Biochemist: The target is a DUF2007 domain-containing protein from Lentimicrobium: MKSNSENVPVRIYSGSPWHAALLKSILEDAGIPAFLKDEYIATIAPWNAAPGGYNTTDVMVAGQDFEAGRAIAETFEQNLRNDG

The starting nanobody, numbered sequentially along its chain, is: QVKLQESGGGLVQPGGSLRLSCASSVPISSLVGMGWYRQAPGKQRELVAGILRNGRTEYADSVKGRFTISRDDAKNTVFLQMNSLTTEDTAVYYCNAHLLVSLHLYSYWGQGTQVTVSS

Predicted starting complex, target first:
């Protein structure tokens, strides 16, 4: 089964575990279910072959939510840059 | 708009404990997340511990098992209990809070409180 359907999880953000958790909370407040990928990898194989490296956490949404999720993530990233 | 006031810093011997407090001018239940950062001379500011509105916590690896973040919504205060302190914990500790307004995230910082671990 190939990825790229509306139901397949897609990554909209990668960053520190703290920032990923913040963004997940923001997405859920907006009604967009989201998941932390590092949460799954840490359970199975914490140091193995995770996209985005060991010290990063991915925020995933359903493919149908990609545009809305990515827009929120871009605003979040801009706010982090302005905050230093 | 959100004012944060840290307290509880000071001088302590290695192996000792300190409890930091961060009082918020607004209900902390209205903040998406709060946390503690620290900055030692010549180093970048780093996250020490964070706590989300839903209770999820995150810790820097260097403090796991020694530090505990907690919150008291009735007092509008976040705490950092620091146990088993070492000289490498010496830094200015800053309280940070995030406010979400219409999907825009705003960050607020306290002025910082010095923690010095020294014989």

Structural biologist: All the structures and binding outcomes here are computed predictions, not measurements.

Biochemist: The first variant combines G50L in CDR2 with L103I in CDR3. G50 grazes the target's W18, and L103 rests against its A30 and I72.

Structural biologist: Predicted affinity is much lower. L50 meets target W18 and L22, but I103 only brushes I72, and the nanobody shifts, pulling its L52 off W18 and A21. Added bulk at 50 may displace it, though either substitution could be responsible.

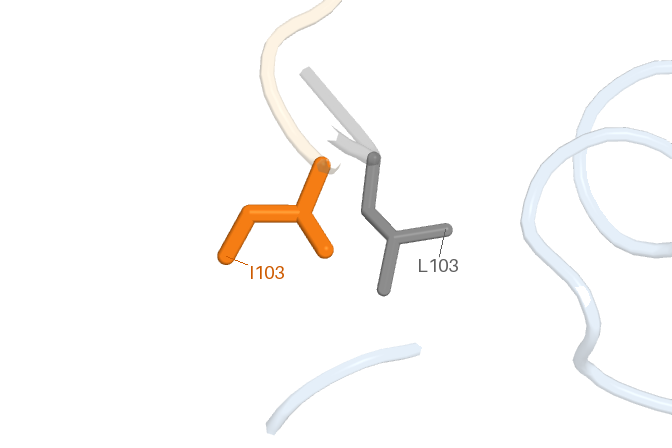
L103I with the old binder overlaid on the new pose, the old side chain gray and the new orange; target residues, blue in other close-ups, are too distant to appear. The close-ups each come from a single predicted structure, whose polar contacts are dashed; only those that persist from model to model count as bonds in the text.

Biochemist: What about L52Y with R53N, both in CDR2? L52 sits against target W18, A21 and L22, while R53 forms a salt bridge with D29.

Structural biologist: The calculation strongly disfavors the pair and finds no reliable binding arrangement. Tyrosine may crowd the leucine's site, and asparagine lacks the charge for a salt bridge, but their effects can't be separated.

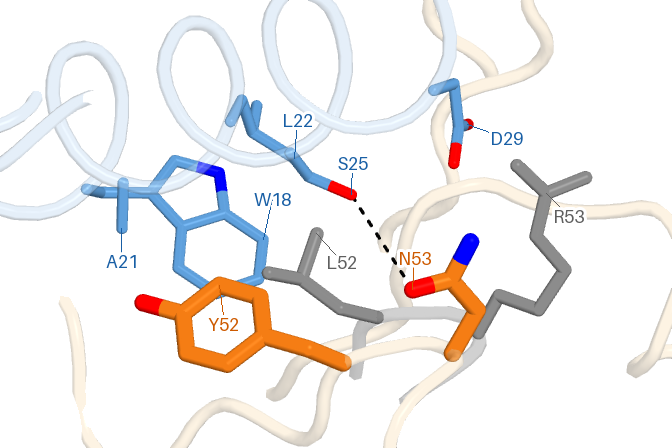
L52Y and R53N with target W18, A21, L22, S25 and D29.

Biochemist: And G50Y with N96R? G50 lies lightly against target W18, and N96 in CDR3 just reaches D83.

Structural biologist: That variant underperforms in silico. Y50 contacts target L22 and R96 makes a salt bridge with D83, but the nanobody moves, losing its L52 contacts with W18 and A21 and its E58 contact with P17. The new interactions apparently don't repay the displacement.

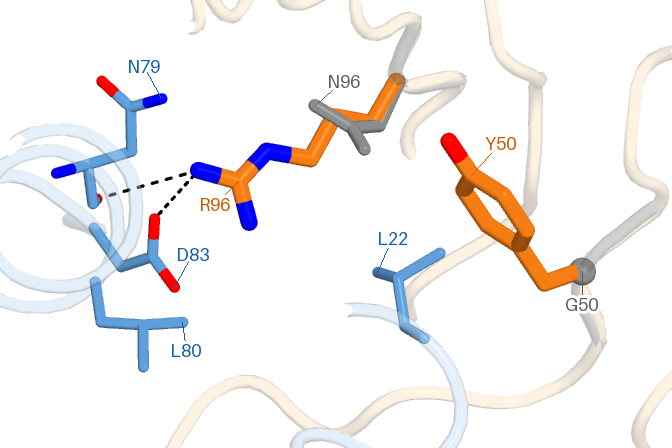
G50Y and N96R near target L22, N79, L80 and D83, with the old binder overlaid on the new pose.

Biochemist: How does L52Q fare alone, replacing the leucine against target W18, A21 and L22?

Structural biologist: It is expected to reduce affinity. Glutamine only skims target A21 and S25, and the pose changes. A polar amide probably suits this hydrophobic helix face less well than leucine.

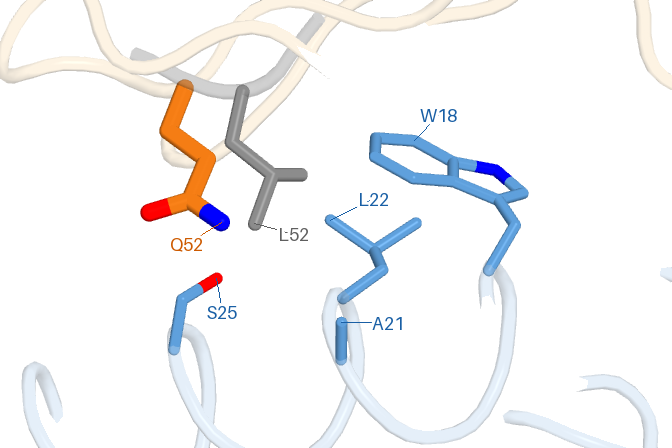
L52Q beside target W18, A21, L22 and S25.

Biochemist: In CDR3, L105 contacts target I26, F76 and N79, with a backbone hydrogen bond to N79. What does L105M do?

Structural biologist: Predicted affinity is higher, and this becomes the working design. Methionine keeps I26, F76 and the backbone bond, although the binder's S107 loses its hydrogen bond to target D83. The contacts don't explain the gain; perhaps a flexible, unbranched chain fits more comfortably.

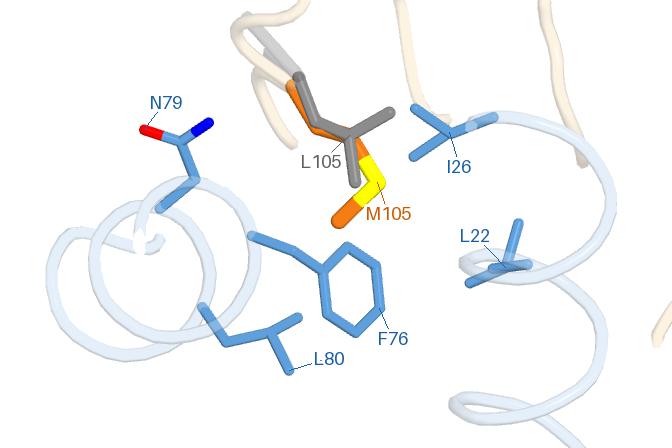
L105M among target L22, I26, F76, N79 and L80.

Biochemist: Then H104Y with S107T, in the same loop? H104 lies against target T75, and S107 against D83.

Structural biologist: Together they are computed to be favorable, so both join the working design. Y104 stays on T75, while T107 contacts D83 and restores the hydrogen bond. That bond or the larger ring could help, but neither substitution can take the credit alone.

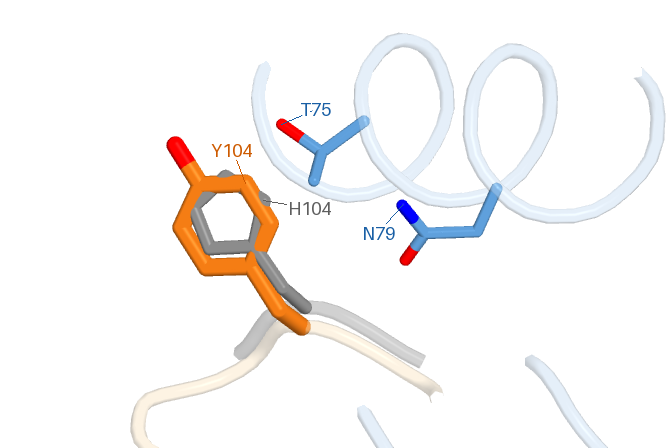
H104Y beside target T75 and N79.

Biochemist: What happens with L103F, where the leucine spans target A30 and I72?

Structural biologist: The calculation disfavors it. Phenylalanine retains A30 but loses I72, suggesting that a rigid ring fits between these helical residues less well.

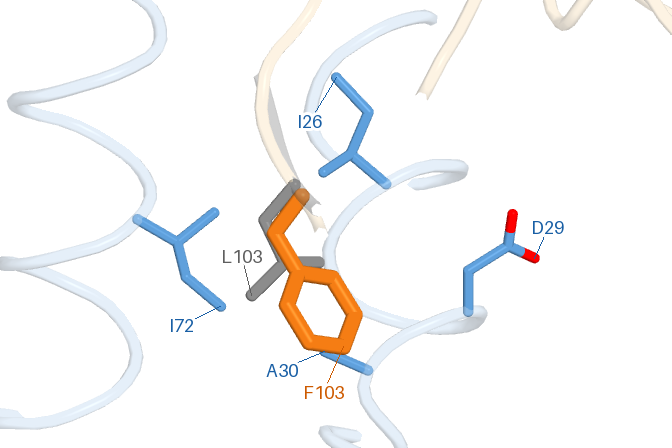
L103F near target I26, D29, A30 and I72.

Biochemist: R56 in CDR2 makes glancing contact with target A21 and L36. What about R56F?

Structural biologist: Predicted affinity is essentially unchanged, and the working design keeps arginine. Phenylalanine finds no consistent partner on the target, so this position seems peripheral.

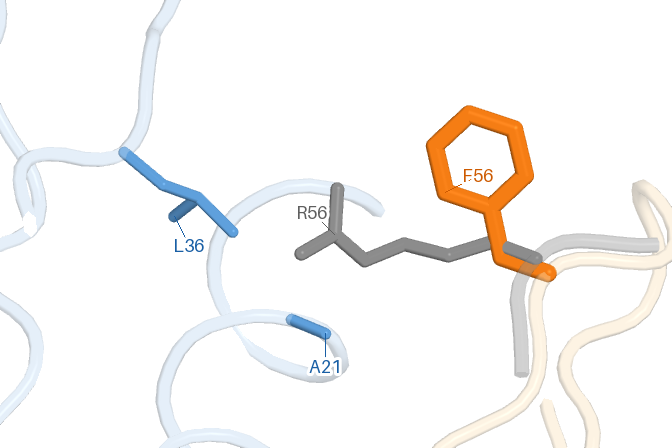
R56F with target A21 and L36.

Biochemist: And R56L with Y104F? The arginine skims target A21 and L36, and the tyrosine rests on T75.

Structural biologist: This pair is expected to reduce affinity. L56 brushes A21 and F104 still meets T75, so the contacts reveal little. Since position 56 tolerates phenylalanine, I suspect the missing tyrosine hydroxyl, but that change isn't isolated.

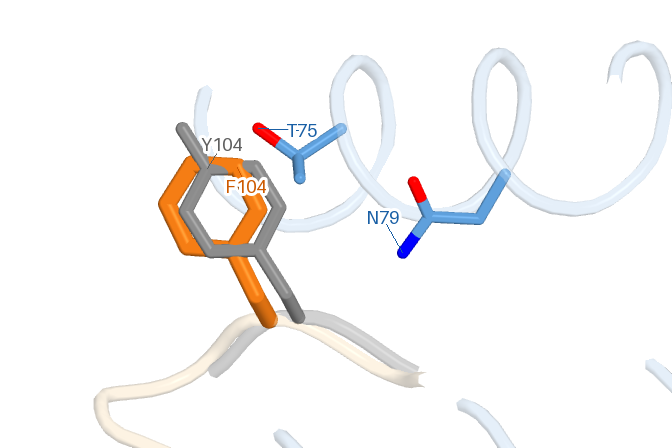
Y104F beside target T75 and N79.

Biochemist: Next is L52F with Y104H. L52 touches target W18, A21 and L22, and Y104 touches T75.

Structural biologist: It underperforms badly in silico, with no dependable pose. Histidine at 104 is compatible with the starting interface, so the ring at 52 is the likelier cause. That would fit the L52Y variant, though both involve a second substitution.

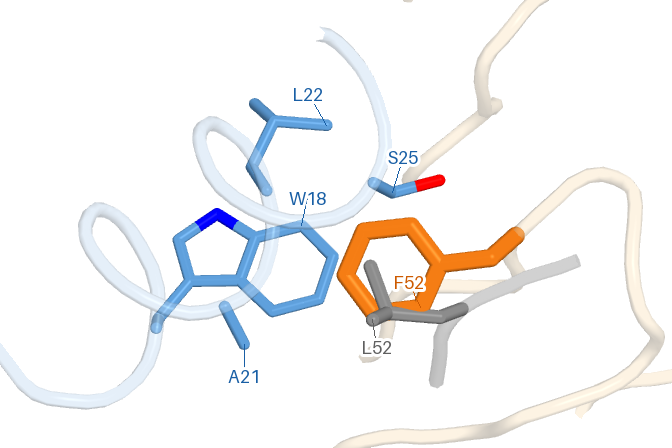
L52F with target W18, A21, L22 and S25.

Biochemist: What of I51W in CDR2? The isoleucine has only marginal contact with target W18.

Structural biologist: It is computed to be unfavorable. Tryptophan engages W18 no better, while the binder's L103 trades target I72 for D29. The bulk may disturb the loops indirectly.

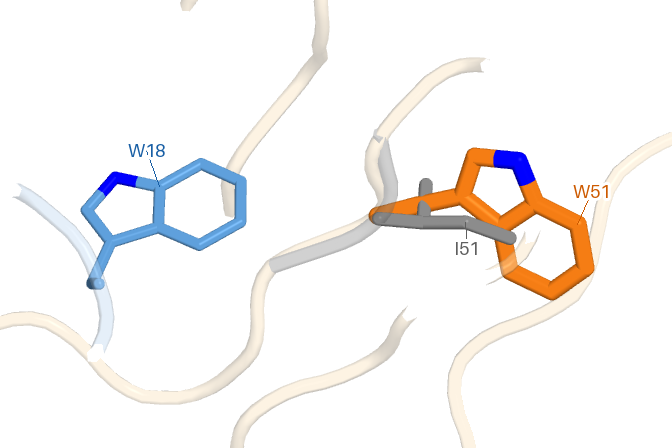
I51W near target W18.

Biochemist: In CDR1, V32 just reaches target L22 and S25. How does V32A do?

Structural biologist: Predicted affinity is far lower. Alanine makes no lasting target contact. Valine's light touch hardly explains so large a drop, but its hydrophobic volume may fill space or support neighboring loops.

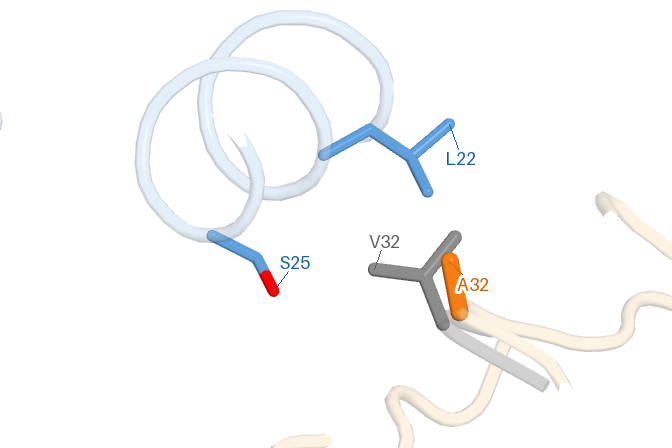
V32A with target L22 and S25.

Biochemist: And M105W? The methionine lies against target I26, F76 and N79, and its backbone bonds to N79.

Structural biologist: The calculation heavily disfavors it. Tryptophan keeps those interactions, but the binder's L100 loses target D29, and its L103 loses A30 and I72. The large ring probably pries that stretch of CDR3 away.

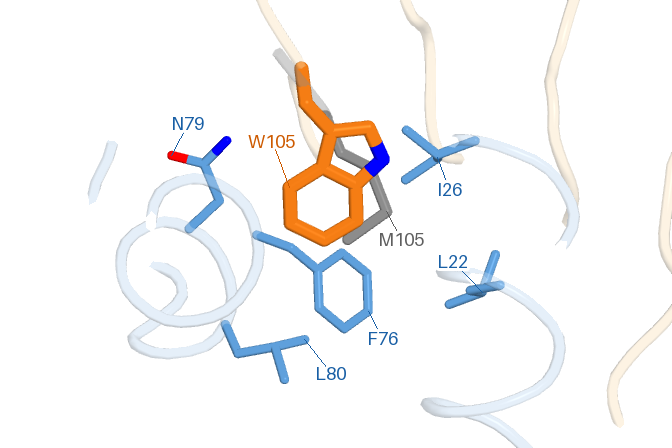
M105W among target L22, I26, F76, N79 and L80.

Biochemist: What about G33I in CDR1 with G50L? Both glycines graze target W18, and G33 also grazes L22.

Structural biologist: The pair is expected to reduce affinity sharply, and no convincing complex emerges. The glycines may leave room for the target's bulky side chains, though G33's own role remains unresolved.

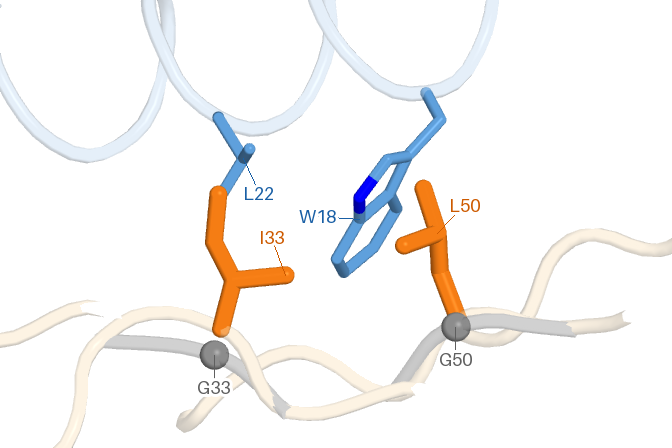
G33I and G50L near target W18 and L22, with the variant overlaid on the earlier design's pose.

Biochemist: How about V32S, at the valine that brushes target L22 and S25?

Structural biologist: It falls far behind the working design in silico. S32 contacts target I26 and hydrogen-bonds to D29 and, through the backbone, to S25. However, the binder's L103 leaves A30 and I72. As with alanine, lost hydrophobic volume seems costly, even with new polar bonds.

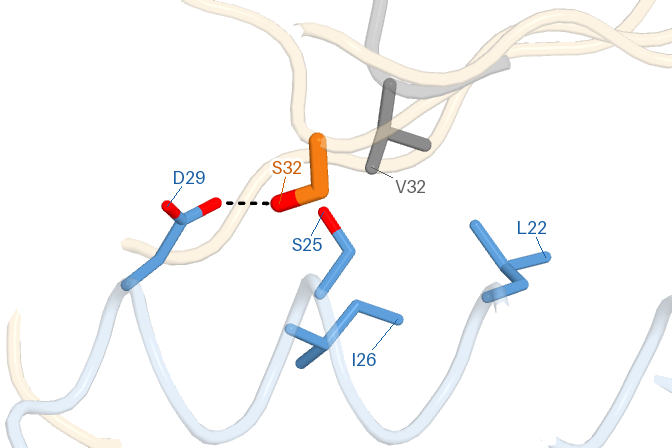
V32S beside target L22, S25, I26 and D29.

Biochemist: And G50S alone, at the glycine next to target W18?

Structural biologist: It is computed to be highly unfavorable, with no trustworthy pose. Every variant replacing G50 is predicted to bind worse, and here even a small side chain suffices. The site may need glycine's lack of bulk or its backbone freedom.

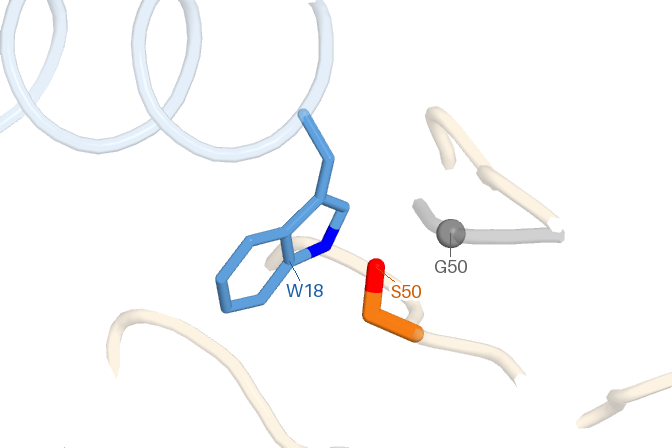
G50S beside target W18.

Biochemist: What does V32L do, given valine's slight contact with target L22 and S25?

Structural biologist: It outperforms the working design in silico and is carried forward. Leucine settles against target L22, S25 and I26. Its longer hydrophobic chain probably fills space that valine only approaches, consistent with the losses for alanine and serine.

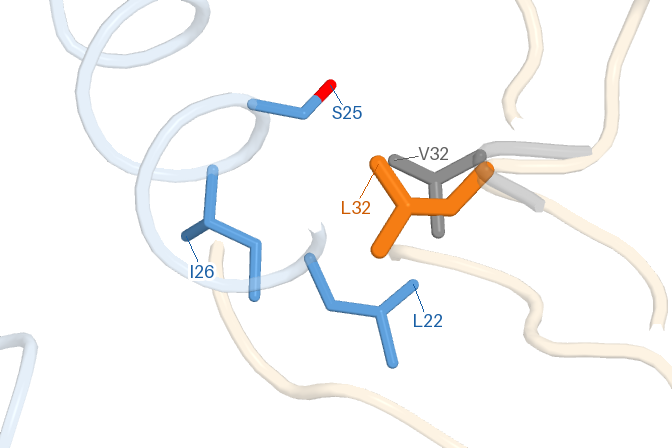
V32L against target L22, S25 and I26.

Biochemist: Which design comes out best overall?

Structural biologist: The one carrying V32L, H104Y, L105M and S107T, with a confidently modelled interface and much higher predicted affinity than the start. Its sequence is: QVKLQESGGGLVQPGGSLRLSCASSVPISSLLGMGWYRQAPGKQRELVAGILRNGRTEYADSVKGRFTISRDDAKNTVFLQMNSLTTEDTAVYYCNAHLLVSLYMYTYWGQGTQVTVSS

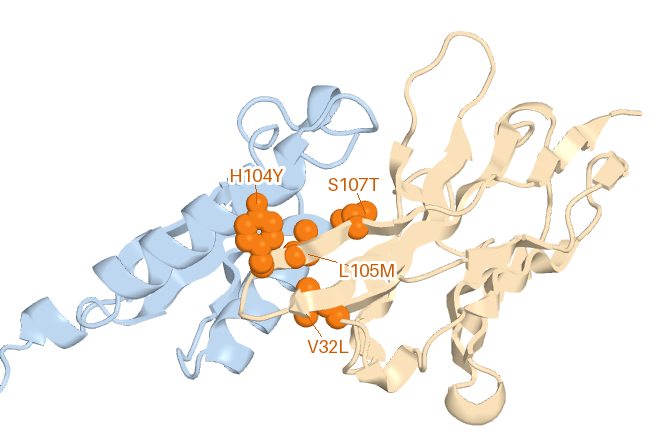
The final complex, with the target pale blue, the binder pale orange and side chains that differ from the start as orange spheres.

Biochemist: So what does this target want from a binder?

Structural biologist: The predictions favor medium-sized hydrophobic side chains along its helices. That means binder L32 against target L22, S25 and I26, L52 against W18, A21 and L22, L103 between A30 and I72, and M105 against I26 and F76. The binder's L47, E58, H98 and L100 also cover the stretch from target P17 to D29, though no variant tests them.

Polar contacts complete the modelled interface. Binder R53 pairs with target D29, Y104 and the M105 backbone hydrogen-bond to N79, and T107 and W109 meet D83. Tyrosine at 104 and threonine at 107 are favored as a pair, while position 56 appears more permissive.

The predictions favor keeping G50, and probably G33. They argue against small residues at 32, glutamine and probably aromatics at 52, and large rings at 51, 103 and 105. New hydrogen bonds or salt bridges are not expected to help when they come at the cost of the hydrophobic fit.